# Mutating an antibody Fv against an archaeal zinc-binding protein

The target was a zinc-binding protein from Archaea: MVRNVNENSQKENEKEILLVSCSGASNTGTLSDCVVRELVNENPKKYKLLCLPALALGRKNAMESLKNASHIIVLDGCAMKCATQILQEKGRSPDVSIELAKDCGIKKNMIPTCEKEDVKKIKELVKRATENW

The starting Fv, numbered sequentially along each chain, was: VH: EVQLVESGGGLVQPGGSLRLSCAASGYSIDDGGIHWVRQAPGKGLEWIGGIWPAFRLPIFSPKFKGRFTISADTSKNTAYLQMNSLRAEDTAVYYCAREEGLFTFGYWGQGTLVTVSS VL: DIQMTQSPSSLSASVGDRVTITCRASSSDEDTYYHWYQQKPGKAPKLLIYSASNLQSGVPSRFSGSRSGTDFTLTISSLQPEDFATYYCQQDDSKDLTVTFGQGTKVEIK

In silico complex, binder last:
Amino acid sequence: MVRNVNENSQKENEKEILLVSCSGASNTGTLSDCVVRELVNENPKKYKLLCLPALALGRKNAMESLKNASHIIVLDGCAMKCATQILQEKGRSPDVSIELAKDCGIKKNMIPTCEKEDVKKIKELVKRATENW
Amino acid sequence: EVQLVESGGGLVQPGGSLRLSCAASGYSIDDGGIHWVRQAPGKGLEWIGGIWPAFRLPIFSPKFKGRFTISADTSKNTAYLQMNSLRAEDTAVYYCAREEGLFTFGYWGQGTLVTVSS
Amino acid sequence: DIQMTQSPSSLSASVGDRVTITCRASSSDEDTYYHWYQQKPGKAPKLLIYSASNLQSGVPSRFSGSRSGTDFTLTISSLQPEDFATYYCQQDDSKDLTVTFGQGTKVEIK
């Protein structure tokens, strides 16, 4: 067992922010997916994407990521908050749980597209809300 | 149905401080951002800043950063604008506004007048 | 930090006239929202047009908005007595999360 590898993983996990999106069918569900993926692509050392289906199935790597993350942000598209509920069923409450339609004042529709201006603004809101983490 | 009511305006001397309140009804202030916009007599609209209570995140126009603070108390369904080191040029009607989409101000209060004068 | 130029600063028009108000951004940032507001004396602003061309609920169809590059236009197709007011454009900057209003256009009765 290599202790240096384990210590490096814990140090990286202590700084890692786990991003979870509902990735639902609405514009706001699609927006949740777009935002989290762009954040991870922009800073993969800080942001890590959680596979929500894997977590729902209780897959080992998803459960371990959930347990070891220092902070968790969930973006849900609507009031059902499916991603938040799945996290809670697996024993972890998110540090920030955002319902995009309600909390960002975005009018919900069933067109599965990402408005570029919304993605940019929500990314910036998340980055500023987490800059001291 | 949705209403925003500003209060706390009045006469204040230069260098003084004042806190404005924006009492919301008909919705929860957790629902989107709530912003402050001012208008000096005979002048145009000027954005001060806003807050997204769900993110606990205030954002300010660079002009006002450092002198003004925006906060929200969700238990009272009220947002606040704390203004410090007031100057004569801060004399204006101060409005609060609720978003209907990011930075889309669909609802406005009636405004409260702040006069900064010796 | 985007500069906004709204023109004209004032205009005189008659009932039935077609009125056009223009707002120009200093740079083309296609990722920003553009909105239009109407304000009558002693009243709060009222949202007319959001995201350049979408009509707010309850706003008469004689109001329309359009975008061409950095030029944003509010048009009133047939001016009515209740339309004499001051009009403001708004621009949002996605990078800085900031809002800028144009200087305003006062539409007066001729």

All structures and effects described here were predicted by computation, and none was measured experimentally.

1. The first variant combined VH F55M, VH L57Y and VL D31W. VH F55 had lain against the target's I98, C104, L125, V126 and A129, VH L57 against L125 and R128, and VL D31 against K116 and its salt-bridge partner K120. Predicted binding was severely impaired, and the mutations were dropped. No reliable pose emerged, perhaps because hydrophobic packing and an ion pair were disturbed together.

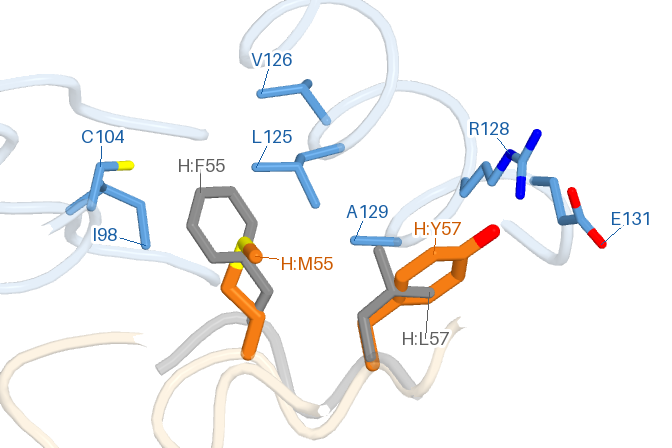
VH F55M and L57Y overlaid on the parent pose near I98, L125 and R128, with old side chains gray, new ones orange and target residues blue. These views use one predicted model apiece and draw its polar contacts as dashes; the text goes by what most predictions agree on, which may be fewer bonds.

2. VH D31G removed an aspartate that paired with the target's K102 but also sat near the acidic D103. This variant was predicted to bind far more tightly and became the parent sequence. The glycine only grazed those residues, while hydrogen bonds appeared from VH R56 to the D95 backbone and from the VL E30 backbone to K120. Despite some lost packing, relieving the repulsion probably let the Fv settle more favorably.

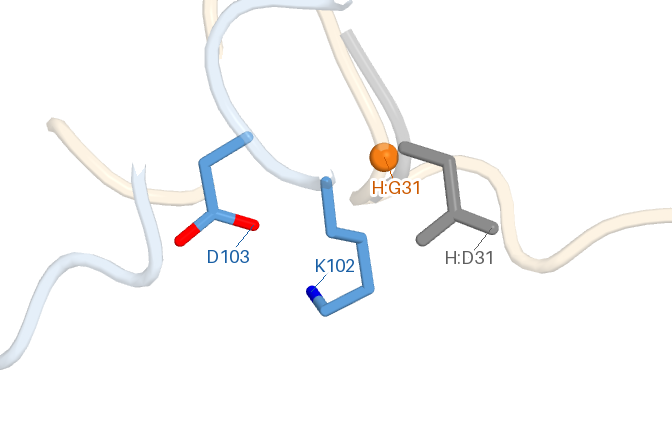
VH D31G beside the target's K102 and D103.

3. Next came VH G32V, VH G101S and VL S94A. VH G32 had made backbone hydrogen bonds to K102 and D103, VH G101 one to G105, and VL S94 had touched K120. The modelled hold on the target tightened, and all three were kept. VH V32 now rested on D103 and C104, VL A94 on K120 and K121, and VH L102 reached L125, while VH S101 made little contact. Added nonpolar packing may have helped, though no single mutation can be credited.

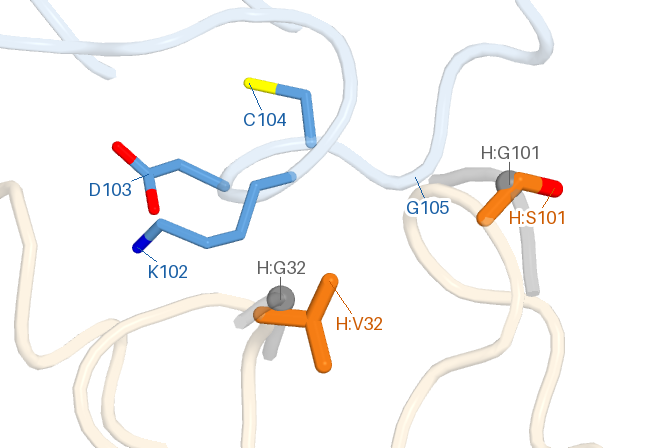
VH G32V and G101S alongside target residues K102 to G105.

4. VH W52V, VH E100S and VL D92Y replaced, respectively, a tryptophan on L125, a glutamate skimming G105, and an aspartate that paired with K121 close to E117. In predicted binding, the variant was badly impaired, and the parent sequence stood. The complex could not be modelled with confidence. A smaller cover for L125 and the missing salt bridge were both plausible causes.

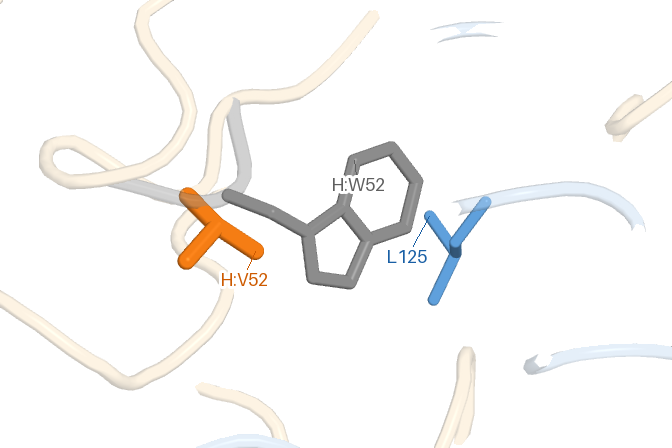
VH W52V overlaid on the parent pose beside the target's L125.

5. VH F55Y added a hydroxyl to the ring seated among I98, C104, L125 and A129. The result was a much looser predicted binder than the parent sequence, with no dependable pose, and it was discarded. This hydrophobic patch probably offered neither room nor a hydrogen-bond partner for the hydroxyl.

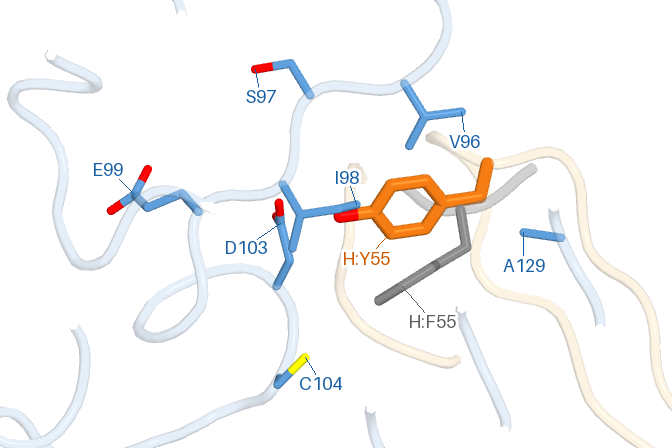
VH F55Y overlaid on the parent pose near I98, C104 and A129.

6. VH F55I changed the same ring, together with VH R56T and VL S51N, at residues hydrogen-bonded to the D95 backbone and to E117, respectively. The computed hold loosened greatly, so none was retained. VH I55 touched only V96, both hydrogen bonds disappeared, and VH I59 left R128. The shorter, branched isoleucine apparently could not fill the phenylalanine's site, although the polar losses may also have mattered.

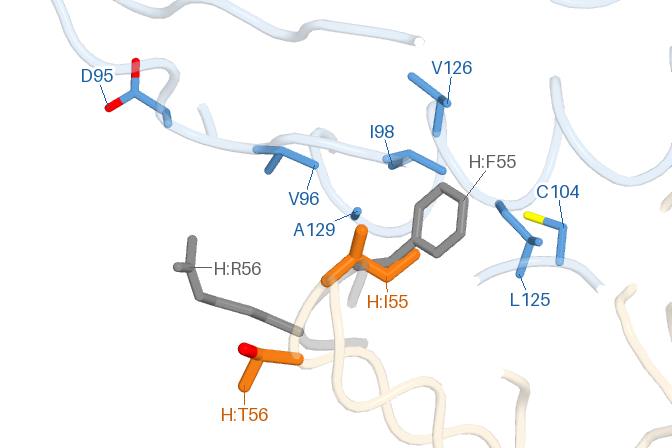
VH F55I and R56T with the target's D95, V96, I98 and L125.

7. VH F103W enlarged a CDR-H3 ring that lay against K121. Binding was predicted to be strongly impaired, and phenylalanine stayed. The tryptophan touched both K121 and L125, and VL L97 gained R128 while VL A94 lost K120. These contacts did not explain so large a decline, though crowding was possible.

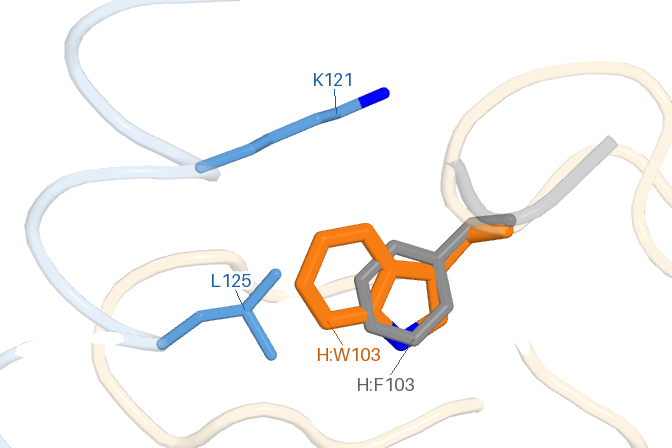
VH F103W beside the target's K121 and L125.

8. This variant carried VH D30E, VH L102Y and VL Y33P. VH D30 had paired with K102, and VL Y33 had leaned on E117 and K121. VH L102 had nestled among C104, K121, I122 and L125, with a backbone hydrogen bond to C104. The variant was expected to bind far more loosely and was set aside. No convincing pose was found. Tyrosine may have overfilled the leucine's site, or proline may have distorted CDR-L1.

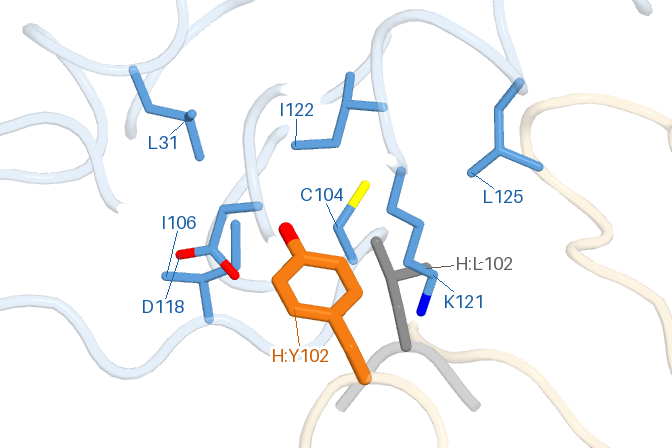
VH L102Y among the target's C104, K121, I122 and L125.

9. VH L102N made that leucine polar, while VL D31G removed a salt bridge to K120 and VL D96I replaced a residue whose backbone bonded to R128. The predicted hold weakened sharply, leaving the parent sequence in place. The pose was again uncertain. An amide would be expected to suit the greasy surface of I122 and L125 poorly, but its effect was not isolated.

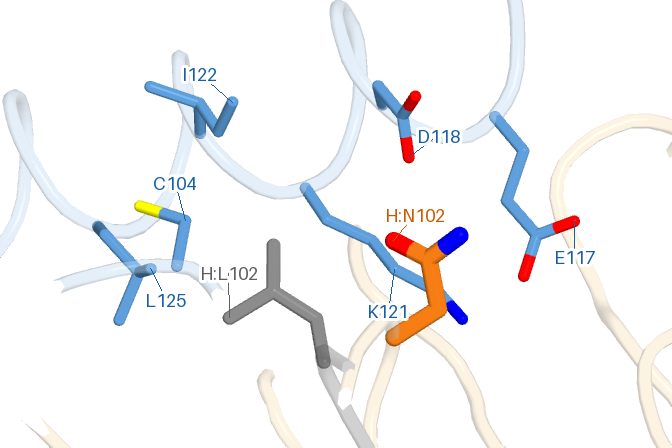
VH L102N overlaid on the parent pose near C104, I122 and L125.

10. VH D30I, VH L57F and VL Y33R altered, in order, the salt bridge to K102, the packing on L125 and R128, and the packing on E117 and K121. Modelled binding was heavily impaired, and the set was rejected. VH I30 scarcely met the target, and VL R33 paired with D118 but approached the positive K121. VH F57 reached A129, while VH F55 lost A129, VH I59 lost R128 and VH L102 lost L125. Repulsion and displaced packing may have outweighed the new contacts.

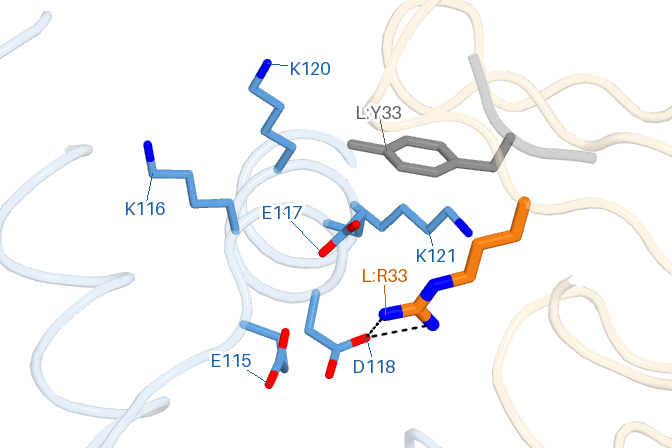
VL Y33R near the target's E117, D118 and K121.

11. VH D30S, on its own, replaced the aspartate paired with K102. The variant was predicted to bind about as tightly as the parent sequence, which was retained. Serine merely brushed K102 and D103, suggesting that the salt bridge had been worth little, as is common for solvent-exposed ion pairs.

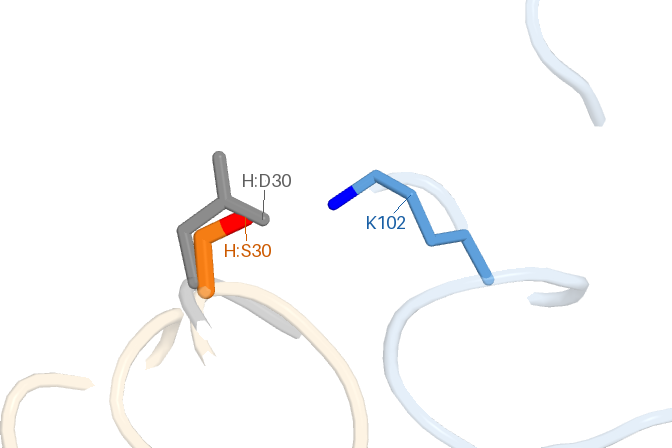
VH D30S beside the target's K102.

12. VH L57M exchanged the leucine on L125 and R128 for an unbranched side chain. The computed hold loosened, and leucine was kept. Methionine touched the same two residues, so the contacts gave no explanation, though its greater flexibility may have been costly.

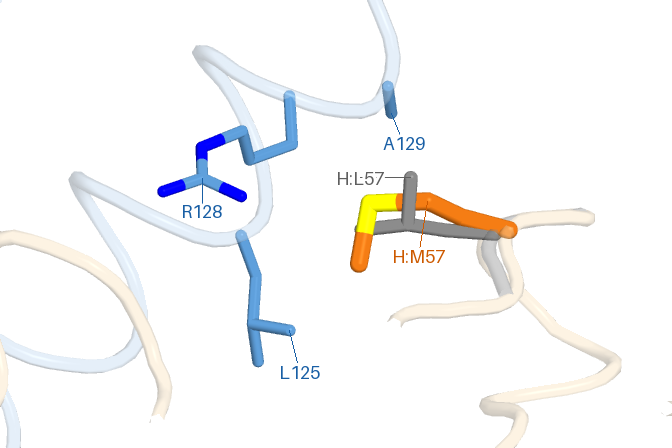
VH L57M with the target's L125, R128 and A129.

13. VL S51R lengthened a residue that hydrogen-bonded to E117. Predicted binding was essentially unchanged, and the mutation was not adopted. Arginine packed against E117 and formed a salt bridge, but the cost of desolvating and ordering it may have cancelled any gain.

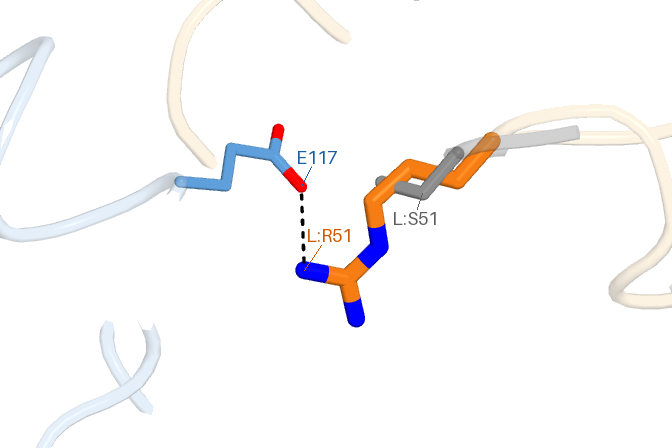
VL S51R beside the target's E117.

14. VH D30S returned with VH P58T and VH E100N. The aspartate had paired with K102, the proline had no consistent target contact, and the glutamate had skimmed G105. This was a tighter predicted binder, and it became the parent sequence. None of the new residues made substantial contact, and VH F55 lost A129. Since VH D30S alone had been neutral, the gain presumably involved one or both of the others, perhaps through loop conformation or reduced negative charge.

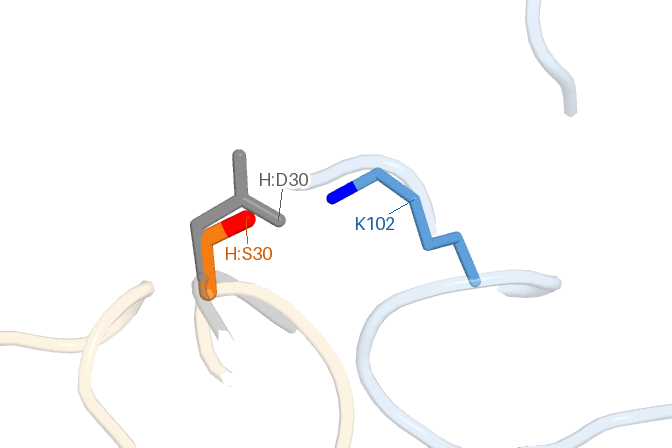
VH D30S and the target's K102.

15. VH V32W, A54L and F55W enlarged three side chains. The valine by now only grazed K102 to G105, the alanine touched D103, and the phenylalanine sat on I98, C104 and L125. The predicted hold became much weaker, and the parent sequence was kept. VH W32 barely reached G105, VH L54 added I98, and VH W55 spread onto V96, V126 and A129 but lost C104. The extra bulk may have prevented close seating despite the wider contact.

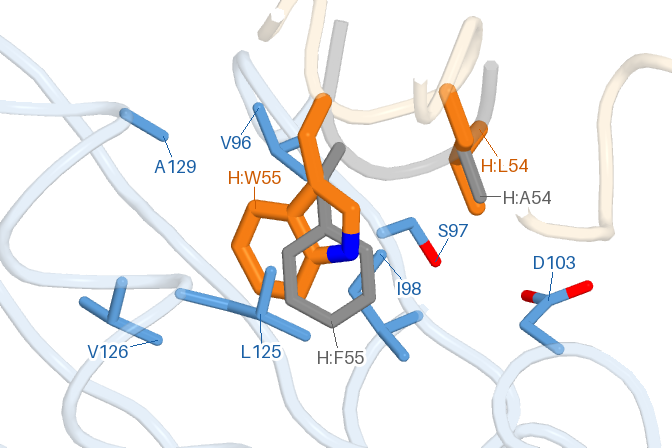
VH F55W and A54L near the target's V96, I98, D103 and L125.

The best design was variant 14, carrying VH D30S, D31G, G32V, P58T, E100N and G101S with VL S94A. It had a confidently modelled interface and was predicted to bind far better than the starting Fv.

Its sequence was: VH: EVQLVESGGGLVQPGGSLRLSCAASGYSISGVGIHWVRQAPGKGLEWIGGIWPAFRLTIFSPKFKGRFTISADTSKNTAYLQMNSLRAEDTAVYYCARENSLFTFGYWGQGTLVTVSS VL: DIQMTQSPSSLSASVGDRVTITCRASSSDEDTYYHWYQQKPGKAPKLLIYSASNLQSGVPSRFSGSRSGTDFTLTISSLQPEDFATYYCQQDDAKDLTVTFGQGTKVEIK

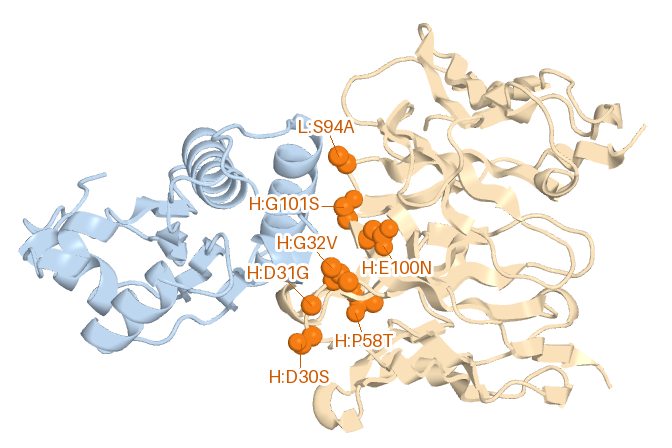
The final complex, with the target pale blue, the Fv pale orange and the mutated side chains as orange spheres.

Overall, the predictions favored closely fitting hydrophobic side chains around the target's I98, C104 and L125: phenylalanine at VH 55, leucine at VH 57 and 102, and tryptophan at VH 52. Along the target's charged helix, they favored VH F103 and VL Y33 against K121, with VL D31 and D92 pairing with K120 and K121. Of these, only VH 55, 57 and 103 were tested singly, so the other preferences were less certain. Serine and arginine served about equally at VL 51, opposite E117.

Beside K102 and D103, the predictions favored glycine over aspartate at VH 31, and the salt bridge from VH 30 was dispensable. They argued against an acid next to D103, polar groups in the hydrophobic patch, and larger rings at VH 55 or 103, even where these touched more of the target.